# Side-chain swaps in a minibinder against an Asgard redox-active protein

The target was a redox-active protein from the Asgard group.

Target sequence: MKIISKDENIPETAKKIMLEKSGNCAQAVFGTYVEQLGLGKVDYDTCLKITSAFGGGIARTGNVCGALTGAIMVIGLKYGGIKREDQEKTNEVVGKLLNEFKLLNGSIICRELINHDLITDEDVKLAFQNESFNNCPKFVEDASMMLEKLL

Starting binder: MLVEPENPKSDADALRKIRDFIDELAADPANGYYVARRVYRKDGRIFANLLPVRDPNAEKVPPDMKVREQ

Predicted complex (target, then binder):
């Protein structure tokens, strides 16, 4: 067995999934952290299915960043529940994530983070042609680092 | 952790080598525990992304794992 690289931390593992084009931002964060933390009965394939449409700011509409929606789902698995206290705690933790990410990156919205419209099908085609998603691995790493402080 | 099985005879042999390596790592807790969830072929070479996990009893390689083309 040849070791090609050894990640320094879990945020780097999530980032490398993006660099290898092995899933969307939400799949990278959610799939990595659910398995790492043993947070529940959700297997890896189920994690990928649940997060399939969260890429490109929810179905490529340029809304909330997939790295954040993936992290929010991890927070939900750890703190969430049907009781009011669980929901209030979960909202508090998510609020901290969103605030820190916005302070670092200037926004939580995909089209703002990539500085490109994603309103029409042509906008989406141009965004891929212009390589506007090149910073998404960094956003995955940032969201993962912030998530770890909150778990 | 990114790893490459050396000289696999088949996809099944590559997956077996990956499982054996994960078992070898788990024999010493200082190495940490790992699972394989993504195994792929790129340029004729097989790679695995090993995810660190807390549970030493986590399923190391799913029985239906396939080598995906990259």
């Amino acid at each position: 067995m040849k070791i090609i690289s050894k990640d320094e931390n879990i945020p780097e593992t999530a980032k490398k999934i993006m660099l290898e084009k092995s899933g969307n931002c939400a799949q990278a964060v959610f799939g990595t952290y659910v398995e790492q933390l043993g947070l529940g009965k959700v297997d890896y394939d189920t994690c990928l299915k649940i997060t399939s449409a969260f890429g490109g700011g929810i179905a490529r509409t340029g809304n909330v960043c997939g790295a954040l929606t993936g992290a929010i789902m991890v927070i939900g698995l750890k703190y969430g529940g049907i009781k009011r206290e669980d929901q209030e705690k979960t909202n508090e933790v998510v609020g901290k994530l969103l605030n820190e990410f916005k302070l670092l990156n200037g926004s939580i919205i995909c089209r703002e983070l990539i500085n490109h419209d994603l309103i029409t099908d042509e906008d989406v085609k141009l965004a891929f042609q212009n390589e506007s998603f090149n910073n998404c691995p960094k956003f995955v790493e940032d969201a993962s680092m912030m998530l770890e402080k909150l778990l | 952790m990114l790893v490459e099985p050396e000289n696999p005879k088949s996809d099944a042999d590559a997956l077996r080598k990956i499982r054996d390596f994960i078992d070898e790592l788990a024999a010493d807790p200082a190495n940490g525990y790992y699972v394989a969830r993504r195994v792929y072929r790129k340029d004729g070479r097989i790679f695995a992304n090993l995810l660190p996990v807390r549970d030493p009893n986590a399923e190391k390689v799913p029985p239906d794992m396939k080598v995906r083309e990259q």

Every structure and binding outcome here was computed, and none was measured.

## Trial 1: asparagine 49 to histidine, valine 53 to serine

The binder's strand residue Asn49 hydrogen-bonded to target Glu20, while its loop residue Val53 lay against target Glu35. With both swapped, predicted affinity rose, and the pair was kept. His49 packed against target Ile17 and Glu20, Ser53 only grazed Glu35, and binder Tyr40 gained a hydrogen bond to Glu20. The ring may have covered the target's helix better, though neither swap was tested alone.

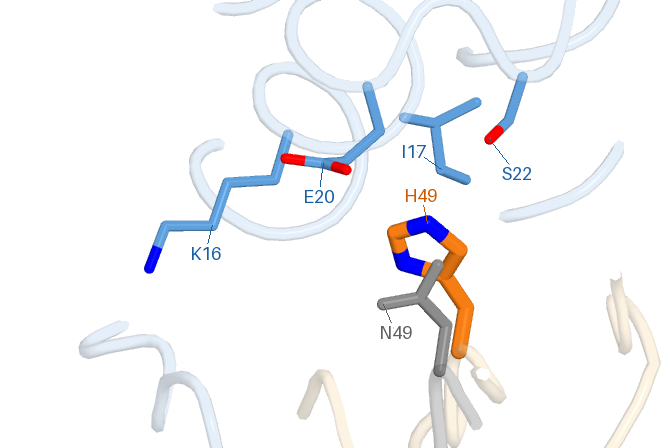
Asparagine 49 to histidine near target Lys16, Ile17, Glu20 and Ser22, with the old side chain gray, the new one orange and target residues blue. Throughout, dashed lines are the polar contacts of just the one model drawn; the description keeps to bonds found in a majority of the models.

## Trial 2: glutamate 4 to threonine

Binder Glu4, in the first strand, paired backbones with target Lys2 and touched Ile4. Predicted affinity held level, so Glu4 stayed. Threonine preserved both interactions and added packing on Lys2, suggesting that the backbone mattered more here than the charge.

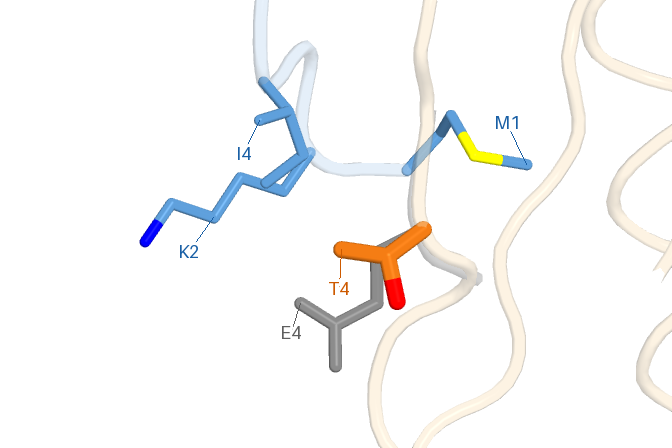
Glutamate 4 to threonine, with target Met1, Lys2 and Ile4.

## Trial 3: phenylalanine 21 to tyrosine, tyrosine 40 to tryptophan

From the binder's helix, Phe21 rested on target Met1 and Ile3, while strand residue Tyr40 bonded to target Glu20. The modelled interface improved, and both swaps carried forward. Tyr21 kept the same partners, and Trp40 merely brushed Glu20. New hydrogen bonds elsewhere, including binder His49 to target Asp7, may have contributed.

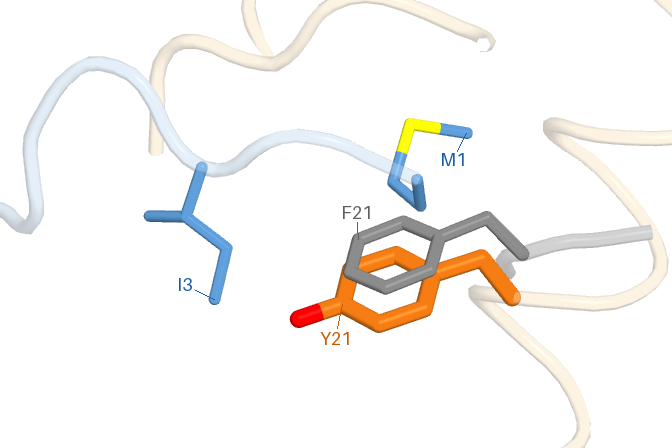
Phenylalanine 21 to tyrosine, beside target Met1 and Ile3.

## Trial 4: proline 52 to threonine

Pro52, in the binder's third strand, sat against target Ile10. Predicted affinity fell sharply, and the swap was dropped. The variant could not be placed reliably on the target. Proline's ring probably supplied both a nonpolar contact and a backbone restraint that threonine could not match.

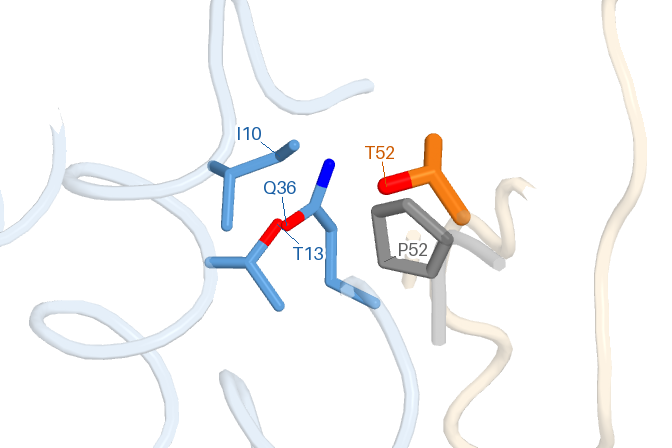
Proline 52 to threonine, overlaid on the earlier pose with target Ile10, Thr13 and Gln36.

## Trial 5: arginine 54 to methionine

The binder's loop residue Arg54 leaned on target Gln36. With methionine, the modelled interface deteriorated severely, so arginine remained. No dependable binding arrangement emerged, a larger effect than that modest contact would explain.

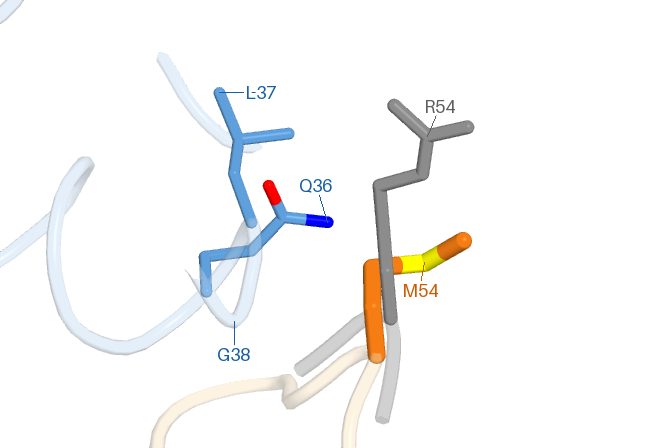
Arginine 54 to methionine, near target Gln36, Leu37 and Gly38.

## Trial 6: arginine 38 to methionine

In the binder's second strand, Arg38 touched target Ile17 and Tyr44 and hydrogen-bonded to Ser22 and Tyr44. Predicted affinity rose, making this the best design so far. Met38 packed against all three, and binder His49 traded its bonds to target Asp7 and Glu20 for one to Ser22. A flexible, uncharged chain likely suited the nonpolar faces of Ile17 and Tyr44.

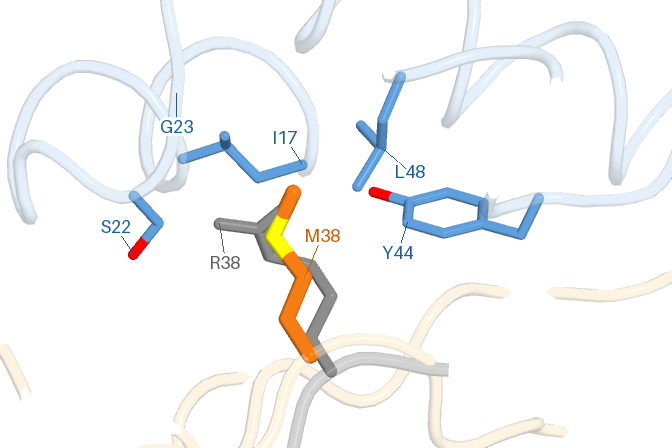
Arginine 38 to methionine, among target Ile17, Ser22, Tyr44 and Leu48.

## Trial 7: arginine 68 to leucine

Arg68, in the binder's tail, had no persistent partner on the target. Predicted affinity fell steeply, and leucine was rejected. It found no lasting partner either, so direct contacts left the result unexplained. Losing longer-range attraction to target Asp45 was one possibility.

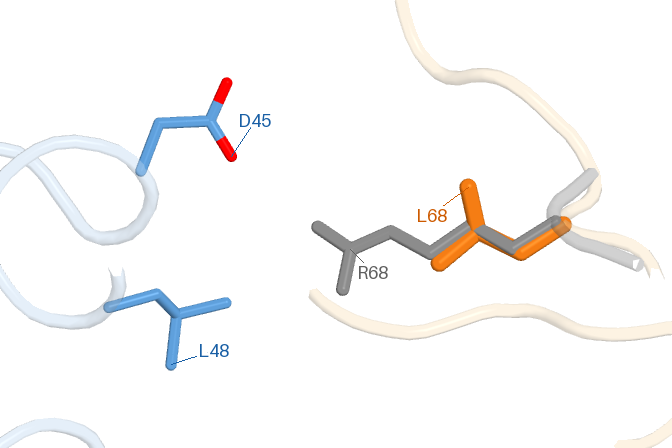
Arginine 68 to leucine, with target Asp45 and Leu48.

## Trial 8: glutamate 4 to glutamine, methionine 38 to lysine

Binder Glu4 paired with the target's strand at Lys2, and Met38 contacted target Ile17, Ser22 and Tyr44. The modelled interface deteriorated, and neither swap survived. Gln4 maintained the pairing, but Lys38 engaged only Ser22. A charge beside that nonpolar patch was a plausible cause, although the glutamine could have shared responsibility.

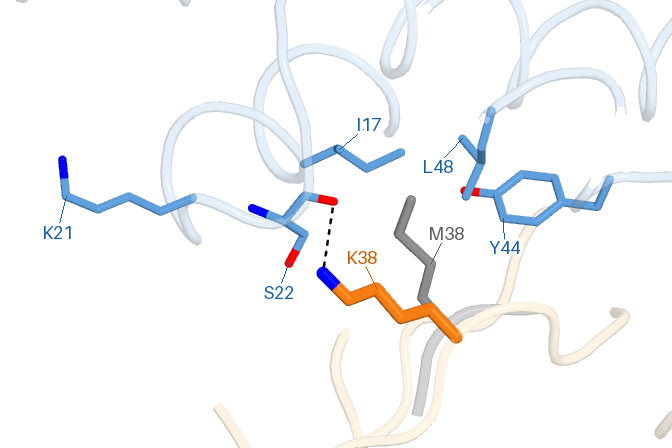
Methionine 38 to lysine, with target Ile17, Ser22 and Tyr44.

## Trial 9: proline 52 to asparagine

Binder Pro52 now touched target Ile10 and Thr13, and its backbone bonded to Gln36. A large fall in predicted affinity followed, so proline stayed. As with threonine, the binder's placement became uncertain, again suggesting that the site favored a rigid, nonpolar ring.

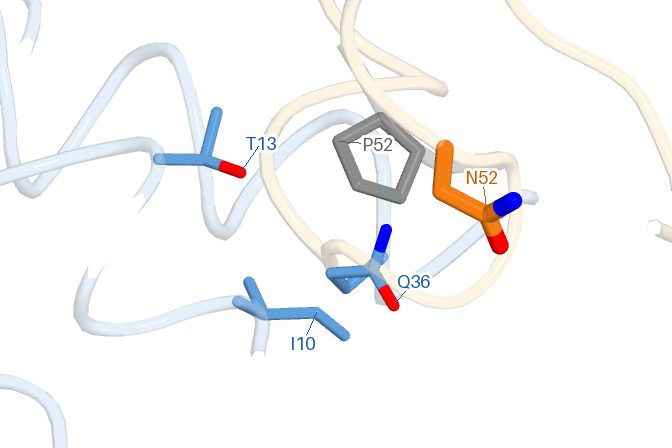
Proline 52 to asparagine, superimposed on the earlier pose with target Ile10, Thr13 and Gln36.

## Trial 10: glutamate 6 to arginine, glutamine 70 to methionine

Binder loop residue Glu6 bonded to the backbone of target Met1 and touched Met1 and Lys2. At the binder's far end, Gln70 bonded to the backbone of target Glu20 and Lys21. Predicted affinity fell, and the pair was discarded. Arg6 and Met70 made packing contacts but none of those hydrogen bonds. Arginine also put positive charge near the target's amino terminus and Lys2, so either swap could have hurt.

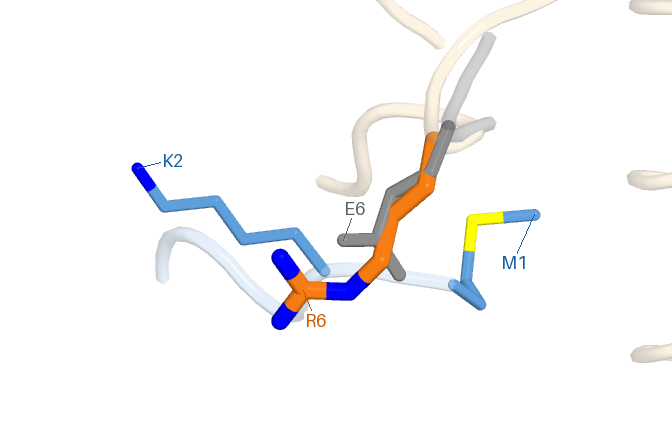
Glutamate 6 to arginine, next to target Met1 and Lys2.

## Trial 11: glutamate 4 to tyrosine, methionine 38 to valine

Binder Glu4 still lay along target Lys2 and Ile4, and Met38 against target Ile17, Ser22 and Tyr44. The modelled interface deteriorated drastically, leaving the best design so far unchanged. No trustworthy complex was predicted. Valine may have been too short for its patch, or tyrosine too bulky for the paired strands.

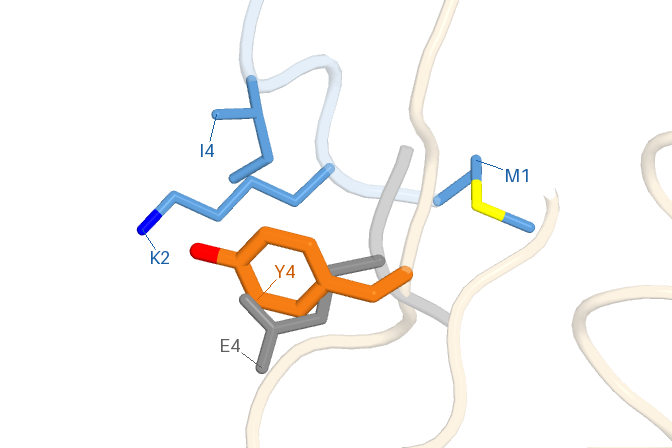
Glutamate 4 to tyrosine, laid over the earlier pose with target Met1, Lys2 and Ile4.

## Trial 12: tyrosine 21 to phenylalanine, tryptophan 40 to tyrosine

These swaps reversed trial 3. Binder Tyr21 covered target Met1 and Ile3, and Trp40 touched target Glu20. Predicted affinity rose, and both reversions were adopted. Phe21 kept the same neighbors, Tyr40 regained its bond to Glu20, and binder Val3 recovered contact with target Ile3. Since both directions had been favored, the preference may have depended on residue 38, now methionine.

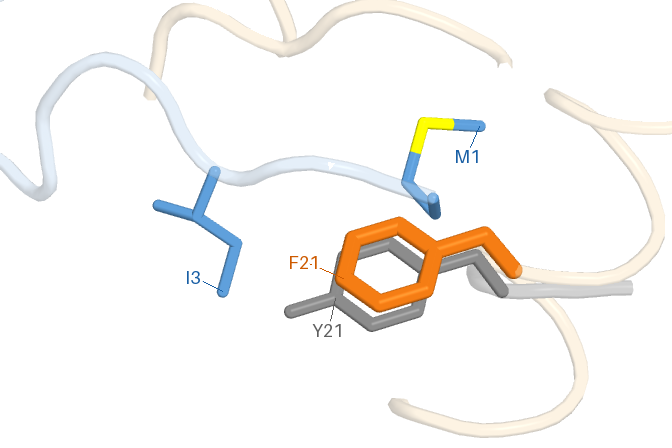
Tyrosine 21 to phenylalanine, against target Met1 and Ile3.

## Trial 13: glutamate 6 to aspartate, valine 35 to leucine

Binder Glu6 touched and bonded to target Met1, while strand residue Val35 met target Glu35. The modelled interface deteriorated, so both originals stayed. Asp6 and Leu35 reproduced those contacts, and only the packing of binder His49 on target Ser22 disappeared. The cause remained unclear.

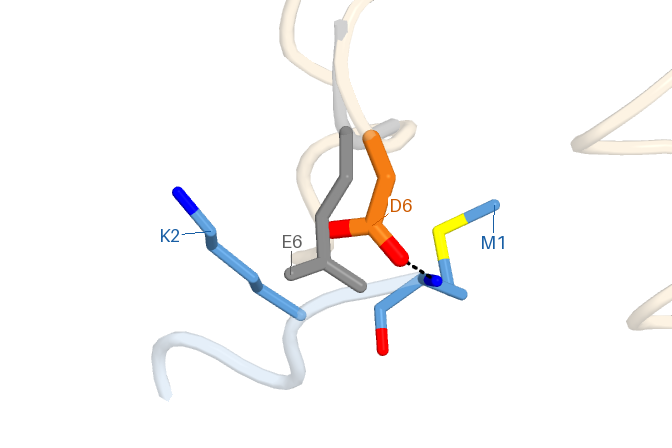
Glutamate 6 to aspartate, near target Met1 and Lys2.

## Trial 14: phenylalanine 47 to tryptophan, arginine 68 to tyrosine

Binder strand residue Phe47 rested on target Ile4, and Arg68 by now bonded to the backbone of target Ser22. Predicted affinity was essentially unchanged, and the pair was not retained. Trp47 skimmed target Ile4 and Ser22, and Tyr68 scarcely reached Asp45. Binder Tyr40 shifted from target Glu20 to Ser22, perhaps compensating. Arginine was thus replaceable in this combination, so charge alone seemed insufficient to explain trial 7.

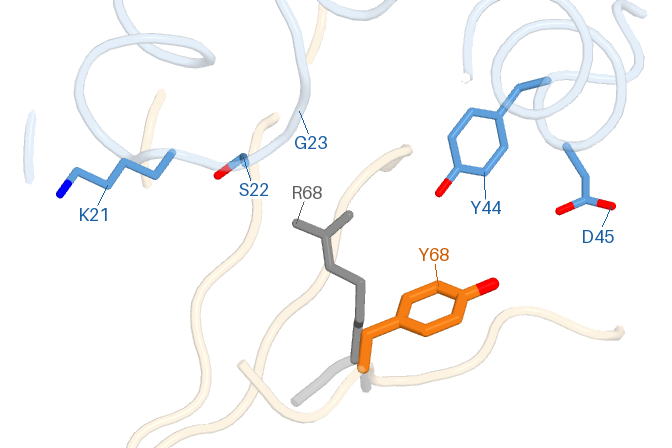
Arginine 68 to tyrosine, with target Ser22, Tyr44 and Asp45.

## Trial 15: leucine 2 to tyrosine

Leu2, in the binder's first strand, paired backbones with target Ile4 and Ser5 and packed against Ile4 and Glu20. The modelled interface improved, and the swap was kept. Tyr2 preserved all this and also reached target Lys16, so the longer ring probably bridged the target's strand and helix more fully. Elsewhere, binder Glu59 gained a salt bridge to target Lys41.

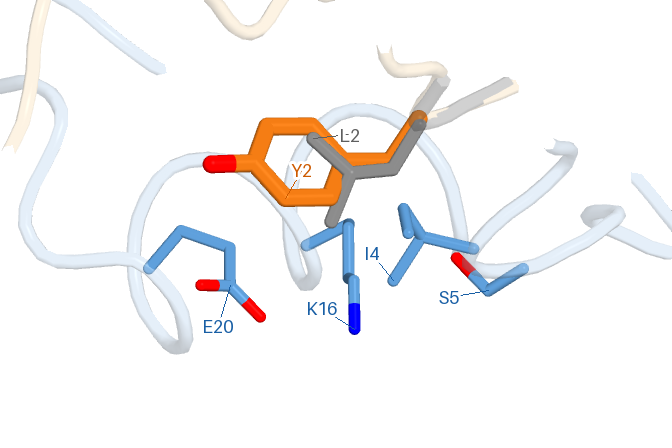
Leucine 2 to tyrosine, among target Ile4, Ser5, Lys16 and Glu20.

## Trial 16: glutamate 4 to glutamine, histidine 49 to leucine

Binder Glu4 remained paired with target Lys2, while His49 touched target Lys16, Ile17, Glu20 and Ser22, hydrogen-bonding to the last. Predicted affinity fell, and both swaps were dropped. Gln4 kept the pairing, but Leu49 contacted only Ile17. Leucine likely fitted this partly polar site poorly, though a cost from glutamine, also present in trial 8, could not be excluded.

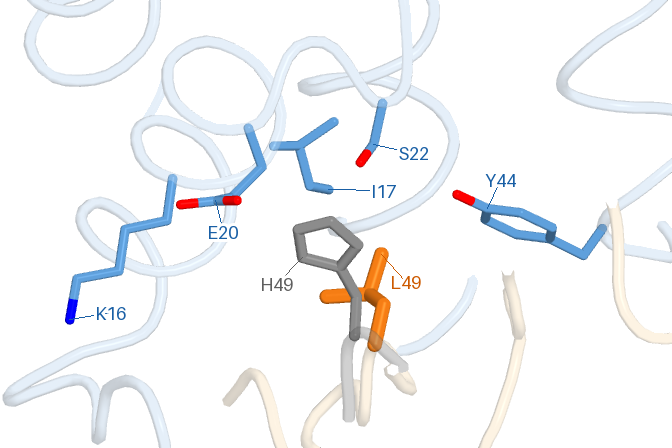
Histidine 49 to leucine, with target Lys16, Ile17, Glu20 and Ser22.

## What this target wants from a binder

The best design overall came from trial 15. It differed from the start at Tyr2, Met38, His49 and Ser53, and its predicted affinity was far higher, with a confidently modelled interface.

Final binder: MYVEPENPKSDADALRKIRDFIDELAADPANGYYVARMVYRKDGRIFAHLLPSRDPNAEKVPPDMKVREQ

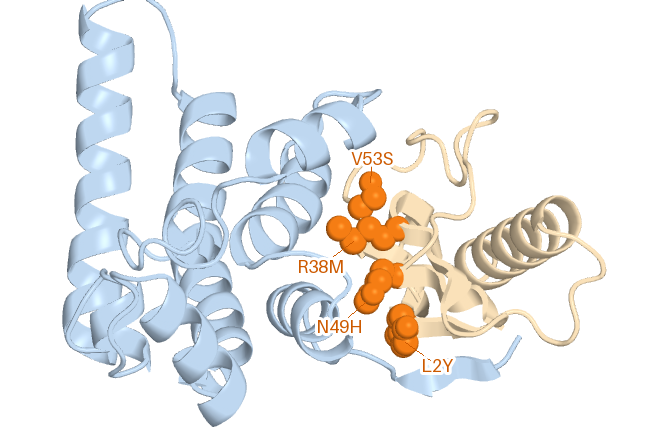
The whole final complex, with the target pale blue, the binder pale orange and side chains differing from the start as orange spheres.

The predictions favored a binder strand paired with target residues 2 to 5, with tyrosine at binder position 2 extending toward target Lys16 and Glu20. An aromatic ring at binder position 21 covered target Met1 and Ile3.

Target Ile17 and Tyr44 were best served by a long, uncharged methionine at binder position 38, and target Ile10 and Thr13 by proline at 52. Both had support from single swaps. Histidine at binder position 49, tested only in combinations, offered a polar ring that could pack on the target's helix and bond to Ser22.

Around these sat salt bridges from binder Arg37, Lys42, Glu59 and Arg68 to target Glu35, Glu20, Lys41 and Asp45, respectively. The predictions argued against polar replacements for binder Pro52, methionine at 54 and leucine at 68. More tentatively, they favored keeping the hydrogen-bonding Glu6 and Gln70, and avoiding lysine or valine at 38.